Student: The target is UDP-glucuronate decarboxylase, with this sequence: MRYLVTGGAGFIGSTLCRKLLTEGHSVACLDDLSTGNRENITELDVHERFEFFNHDLTKPFFPDKIDAIFNLACPASPVHYQYNPIRTLKMGTLAMYNVLGMASRLNVPILQASTSEIYGDPSEHPQKESYLGNVNPIGPRACYDEGKRVAEALCVAYESYNNVKVHIARIFNTYGPFMDPKDGRVVSNFIVQALRGKPITVYGNGSQTSSFCFVDDLVDGLIKLLNSDFRGPVNLGNPDEYSMIKFAEIIKKKTNSSSEIVFKDLPEDDPKKRCPDISLAKEFLNWEPKVSLEEGINKTIDWFKQK

The starting minibinder is: SSRFEFYTPEQLFYKFERAMIVLEIFADDDDDDDDDDDEIRELIEEFIEAYRQVFKKLGAEKEFNEYFKELLEKL

The predicted pose of the binder on its target:
Amino acid sequence: MRYLVTGGAGFIGSTLCRKLLTEGHSVACLDDLSTGNRENITELDVHERFEFFNHDLTKPFFPDKIDAIFNLACPASPVHYQYNPIRTLKMGTLAMYNVLGMASRLNVPILQASTSEIYGDPSEHPQKESYLGNVNPIGPRACYDEGKRVAEALCVAYESYNNVKVHIARIFNTYGPFMDPKDGRVVSNFIVQALRGKPITVYGNGSQTSSFCFVDDLVDGLIKLLNSDFRGPVNLGNPDEYSMIKFAEIIKKKTNSSSEIVFKDLPEDDPKKRCPDISLAKEFLNWEPKVSLEEGINKTIDWFKQK
Amino acid sequence: SSRFEFYTPEQLFYKFERAMIVLEIFADDDDDDDDDDDEIRELIEEFIEAYRQVFKKLGAEKEFNEYFKELLEKL
Repeated sequence: MRYLVTGGAGFIGSTLCRKLLTEGHSVACLDDLSTGNRENITELDVHERFEFFNHDLTKPFFPDKIDAIFNLACPASPVHYQYNPIRTLKMGTLAMYNVLGMASRLNVPILQASTSEIYGDPSEHPQKESYLGNVNPIGPRACYDEGKRVAEALCVAYESYNNVKVHIARIFNTYGPFMDPKDGRVVSNFIVQALRGKPITVYGNGSQTSSFCFVDDLVDGLIKLLNSDFRGPVNLGNPDEYSMIKFAEIIKKKTNSSSEIVFKDLPEDDPKKRCPDISLAKEFLNWEPKVSLEEGINKTIDWFKQK
Repeated sequence: SSRFEFYTPEQLFYKFERAMIVLEIFADDDDDDDDDDDEIRELIEEFIEAYRQVFKKLGAEKEFNEYFKELLEKL
């Protein structure tokens, strides 16, 4: 099959492109490189079944011979939304409209990469797909979260009105090779601190928990969802929770670091705890994460060492 | 299988309402004369009609039209 992967130069997108090529498929990788990193996909240029398109999806794209679409393009990180939030939202909405229009014209299935952030600051744990979320409509992240909610609403509209086969993946925290070392996420921060011999910074007393899905497991879930007959939104993530102190200890051990683990007061905005209920993914996709935290952390450390 | 069996009518109303709040901000926040304003307007019209069809398939088009009218009066 020939897949279109939008956002294919990103963290998750580049791993998906690699996986599809390894499975014997052809890949059209589309990325405007505003947040994507061309270096993530440079080794793929030698593959005869790989083609890269530098294209802004706010303008229509007219490919031929596409059998399915993975829409992983995200117009901005939270940092980019601070730049011009209303215009960023408007452009992201137009891009989503164009991609859904493409799926409709080609009569092909599409997977939309949504986010666990649509659950907001949840009042239930773990979050099921039926949970509506508890979202603060005012705040620095509000534009990103609302953009993803609009994208999900457009998916429903196109499925109903245009008979487009749409899959919605609500992606939870993901880690692994090719993640940006400067993205400010816990796993990358701890690894960089440990490798540089700097103090590993744990906020609070370290007893708060989080869960992380290894990127190879996530990509397997995305492929299974697109190939399924399931039409509701699906959580893709790892429900295994670990304390922040446990994460720090694992990373310190695996990096063989002399770094101290230090504790700092919680920042003004408390980290939101999100943990997926993956019952639908298990039942309808026969999917669950397989990579243990220790194995995934080792692979991630090895990648950061090579940089 | 039907694509709507995985959504309750409450979830569908919620999705529509949240999206309309954002889309109305686009329509009101026109500080530049861009051609994309026409594209946004077309998108909004198609979105509204698409959701009307969703609720028509659910046997609830009348309720949707009444709810939508009330929503517009508050926006």

All structures and binding outcomes here are computed predictions, not measurements. What happens in the trial of Tyr7Thr/Glu46Leu/Ala50Ile?

Tutor: Predicted binding is greatly reduced, so the starting design remains the baseline. Binder Tyr7 originally rests against target Val156 and Pro233, Glu46 hydrogen-bonds to target Tyr97, and Ala50 lies against target Ala157 and Tyr161. The mutant has no reliable pose, and no single mutation can be blamed.

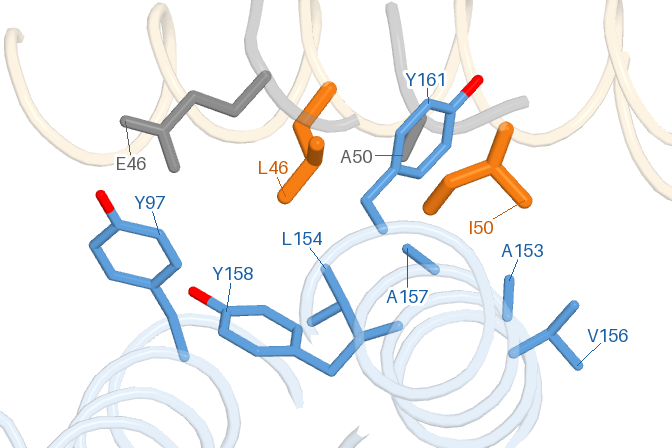
Ala50Ile and Glu46Leu near Tyr97, Ala157 and Tyr161, with old side chains gray, new ones orange and target residues blue. The close-ups each come from a single predicted structure, whose polar contacts are dashed; the discussion ignores those that don't recur across predictions.

Student: What about Tyr14Gln/Ala19Glu/Asp34Asn?

Tutor: These are predicted to impair binding severely and are dropped. In the baseline, the three positions touch target Leu132, touch target Val150 and form a salt bridge with target Arg87, respectively. Where the mutant sits is too uncertain to show which change matters.

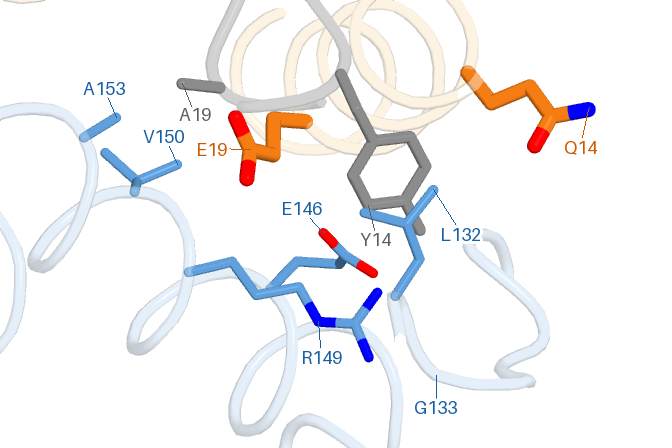
Ala19Glu and Tyr14Gln with target Leu132, Glu146 and Val150.

Student: And Ala50Gly alone?

Tutor: Predicted binding is improved, making this the baseline. Alanine's contacts with target Ala157 and Tyr161 give way to a backbone hydrogen bond with target Ser160, while binder Lys57 loses its bond to that serine. Binder Glu46 also gains a hydrogen bond to target Tyr158. Removing the methyl group may let the binder's second helix settle closer.

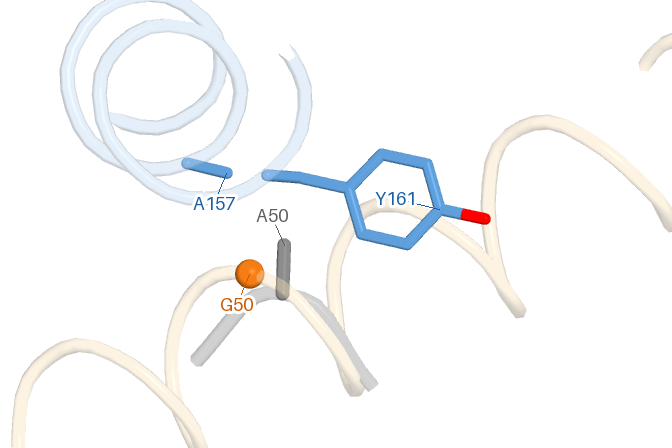
Ala50Gly beside target Ala157 and Tyr161.

Student: What does Phe6Gln do?

Tutor: It leaves predicted binding unchanged and is not kept. The ring lies on target Phe230, Arg231 and Gly232, whereas glutamine touches target Ser130. Binder Arg3 and Tyr7 find new hydrogen bonds to the target's backbone, which may offset the losses.

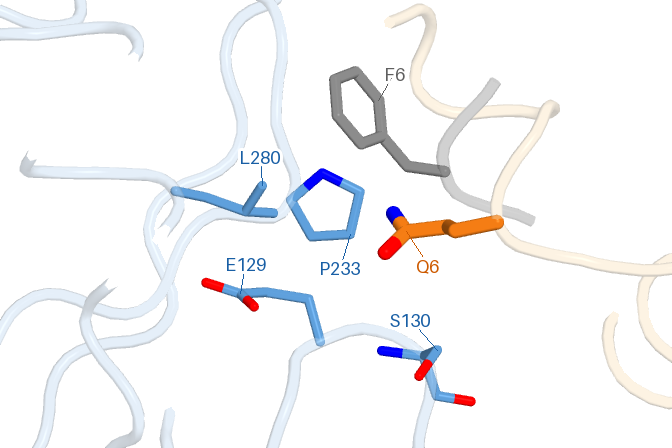
Phe6Gln near target Glu129, Ser130 and Pro233, with the old binder overlaid on the new pose.

Student: How does Glu46Gln/Gln53Asn fare?

Tutor: Predicted binding is about the same, so the baseline stands. Gln46 keeps the hydrogen bond to target Tyr158, and binder Glu42 takes over the one to target Tyr97. The shorter Asn53 only grazes target Tyr161, which glutamine lay against.

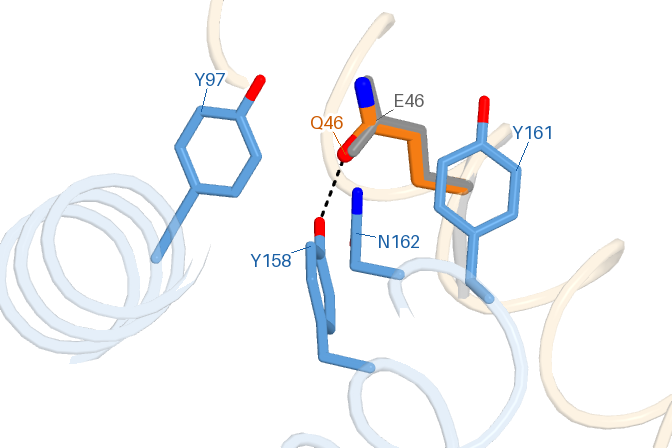
Glu46Gln among target Tyr97, Tyr158 and Tyr161.

Student: What comes of Lys15Leu/Asp33Asn/Leu43Gln?

Tutor: Predicted binding is sharply reduced, and all three are discarded. Position 15 loses its salt bridge with target Glu152, and position 33 its faint contact with target Arg87. Leu43 fits against target Thr93, Tyr97 and Leu154, but glutamine retains only Tyr97. A polar amide may suit that largely hydrophobic patch poorly, though this trial cannot separate the causes.

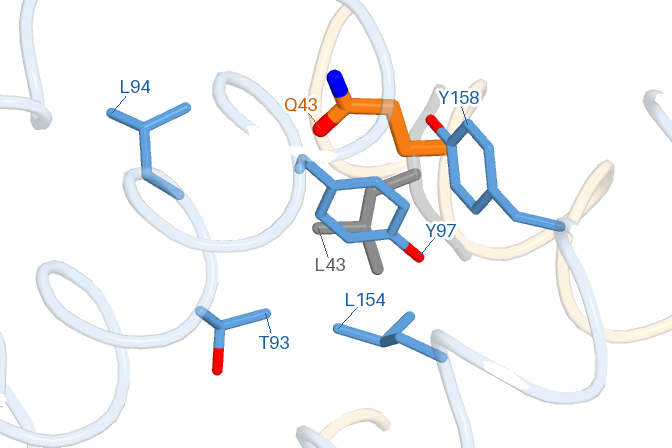
Leu43Gln with target Thr93, Tyr97 and Leu154.

Student: And Ala19Glu by itself?

Tutor: It is predicted to impair binding greatly, leaving no dependable pose, and is rejected. Alanine sits against target Val150, where a longer, charged side chain probably lacks both room and water. This mutation could by itself account for the earlier result with Tyr14Gln/Ala19Glu/Asp34Asn.

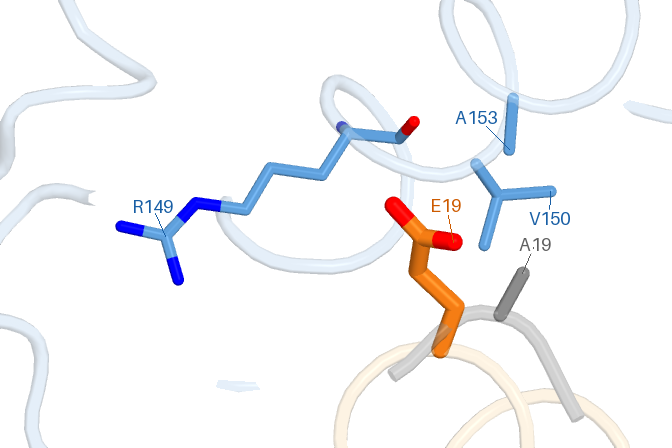
Ala19Glu beside target Arg149, Val150 and Ala153.

Student: What about Glu46Gln/Phe47Leu?

Tutor: The pair improves predicted binding and becomes the baseline. Gln46 lies against target Tyr158 and Tyr161 without glutamate's hydrogen bonds. Leu47 touches target Ala153, where phenylalanine also reached Leu154 and Ala157. Farther off, binder Phe6 shifts onto target Glu129, Ser130 and Pro233. These contacts do not readily explain the gain. Glu46Gln made no difference alongside Gln53Asn, which hints at Leu47 without isolating it.

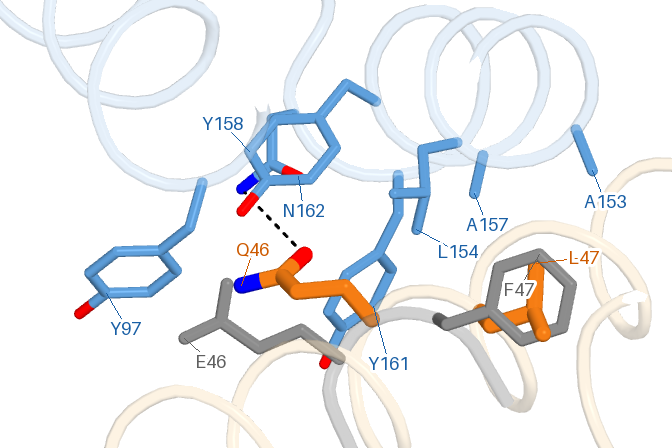
Glu46Gln and Phe47Leu with target Tyr97, Ala153, Tyr158 and Tyr161.

Student: How does Tyr7Gly/Ile40Thr turn out?

Tutor: Predicted binding is much reduced, so neither is kept. In the baseline, binder Tyr7 hydrogen-bonds to target Arg170 and the backbone of Glu129 while touching Ser130 and Leu132. Binder Ile40 meets target Leu94. Neither smaller replacement holds a steady contact, so lost packing at either site could be responsible.

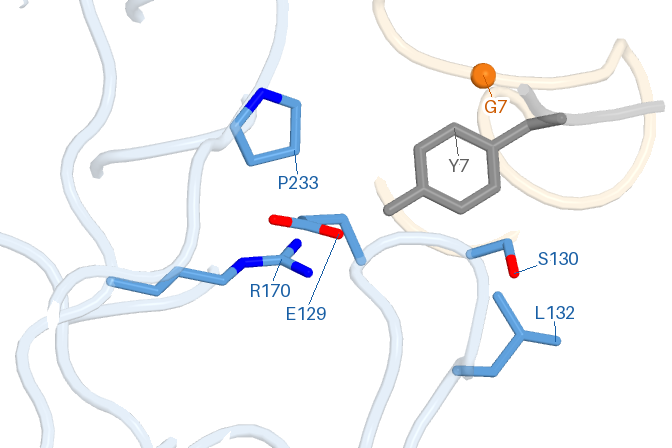
Tyr7Gly near target Glu129, Ser130, Leu132 and Arg170.

Student: Does Ser2Gln change anything?

Tutor: Predicted binding is unchanged, and the baseline stays. Serine only brushes target Arg231 and glutamine finds no lasting partner, so this position seems to contribute little.

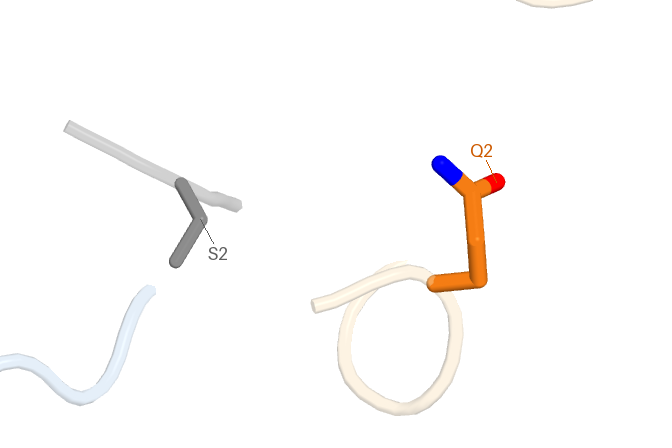
Ser2Gln, with the old binder overlaid on the new pose and no target residue near enough to draw.

Student: What happens with Arg3Phe/Phe26Leu/Glu49Lys?

Tutor: Predicted binding is improved, and all three are carried forward. Arg3 touches target Val156 and Arg231 and pairs with Glu159. Phenylalanine gives up that salt bridge but adds contacts with target Val166, Ile168, Gly232 and Pro233, plus a backbone hydrogen bond to Glu159. Leu26 keeps target Leu89, Lys90 and Thr93 while losing Ile86, and position 49 still touches target Tyr161. A ring filling a mostly nonpolar pocket is the likeliest reason, though Arg3Phe is not tested alone.

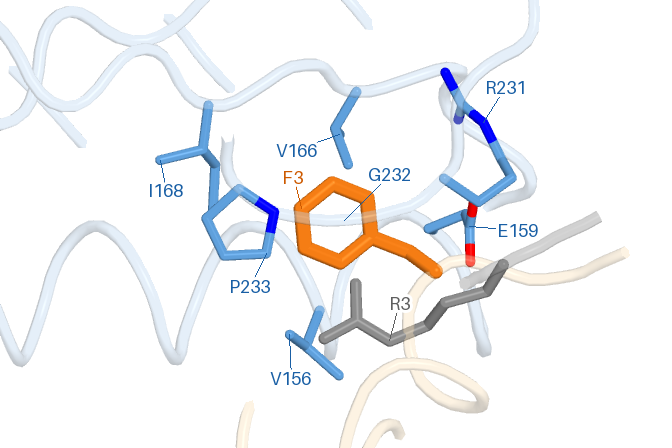
Arg3Phe among target Val156, Glu159, Val166, Ile168 and Pro233.

Student: And Asp32Ser?

Tutor: It makes no real difference to predicted binding and is not adopted. Aspartate's salt bridge with target Lys90 disappears, with no contact in its place. Binder Asp37 also pairs with that lysine in the baseline, which may make this bridge dispensable.

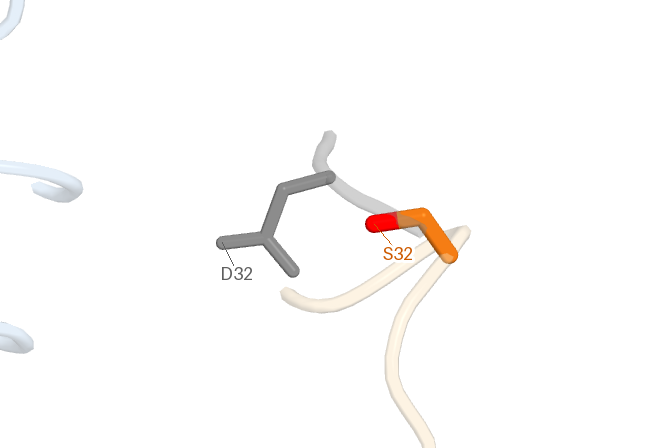
Asp32Ser, with the old binder overlaid on the new pose and no target residue within drawing range.

Student: What about Phe13Leu/Tyr14Arg/Lys15Gln?

Tutor: Predicted binding holds level, and so the baseline is retained. Position 13 has no steady target contact either way, and Arg14 leans on target Leu132 as tyrosine does. Gln15 loses the salt bridge with target Glu152 but also removes a positive charge near target Arg170, so the effects may cancel. That makes the lost bridge a weaker explanation for the earlier drop with Lys15Leu/Asp33Asn/Leu43Gln.

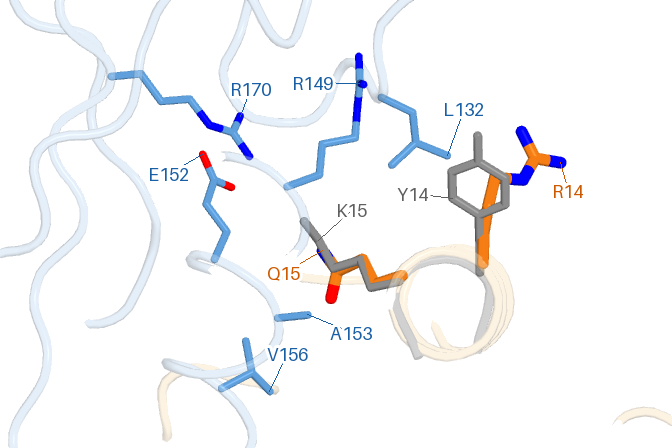
Lys15Gln and Tyr14Arg with target Leu132, Glu152 and Arg170.

Student: What does Leu26Pro/Asp36Gly do?

Tutor: This pair is predicted to impair binding and is set aside. Proline gives up leucine's contacts with target Leu89, Lys90 and Thr93, just skimming Ile86. Glycine loses aspartate's contact with target Lys90 and scarcely reaches Leu94. Both residues can also destabilize helices, so lost packing and altered structure are each plausible causes.

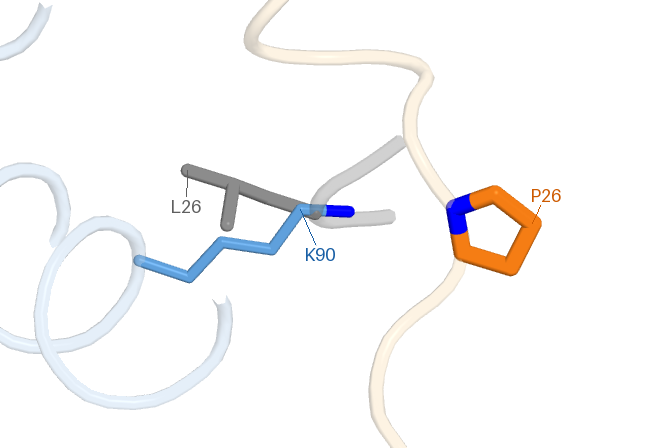
Leu26Pro beside target Lys90.

Student: And Tyr14Arg/Val22Ile?

Tutor: Predicted binding is essentially unchanged, and the pair is not kept. Arg14 again preserves the contact with target Leu132. Ile22 adds target Glu146 to valine's contacts with Leu89 and Val150, so the extra carbon appears to fit without helping.

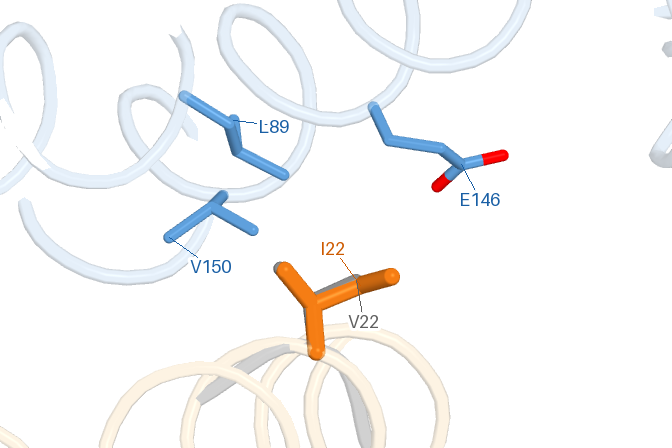
Val22Ile with target Leu89, Glu146 and Val150.

Student: Which design is best overall?

Tutor: The one carrying Arg3Phe/Phe26Leu/Glu46Gln/Phe47Leu/Glu49Lys/Ala50Gly. Its predicted binding is greatly improved over the start, and its interface is modelled with confidence.

Its sequence is: SSFFEFYTPEQLFYKFERAMIVLEILADDDDDDDDDDDEIRELIEQLIKGYRQVFKKLGAEKEFNEYFKELLEKL

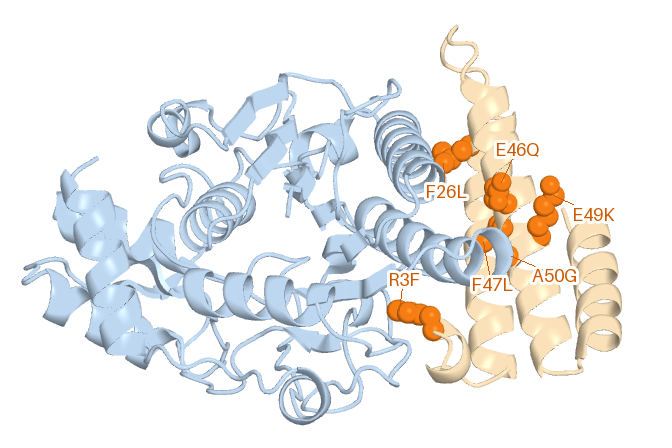
The final complex, with the target pale blue, the binder pale orange and side chains that differ from the start as orange spheres.

Student: What does this target want from a binder?

Tutor: The predictions favor aromatic side chains in the binder's opening loop: Phe3 in the pocket by target Val156, Ile168 and Pro233, and probably Tyr7 nearby. Along the helices they favor hydrophobic residues, with binder Val22, Leu26, Ile40 and Leu43 covering the surface around target Leu89, Thr93, Leu94 and Tyr97, and Leu47 against target Ala153 and Leu154.

The clearest lessons, each from a single mutation, favor small residues: alanine rather than glutamate at binder position 19, facing target Val150, and glycine at 50, whose backbone bonds to target Ser160. Binder positions 2, 6 and 14 tolerate the substitutions tried, and the salt bridges from 15 and 32 appear optional.

Avoid glutamate at 19 above all. On the weaker evidence of combined mutations, the predictions also argue against bulk at 50, smaller side chains at 7 and 40, a polar one at 43, and proline at 26 with glycine at 36.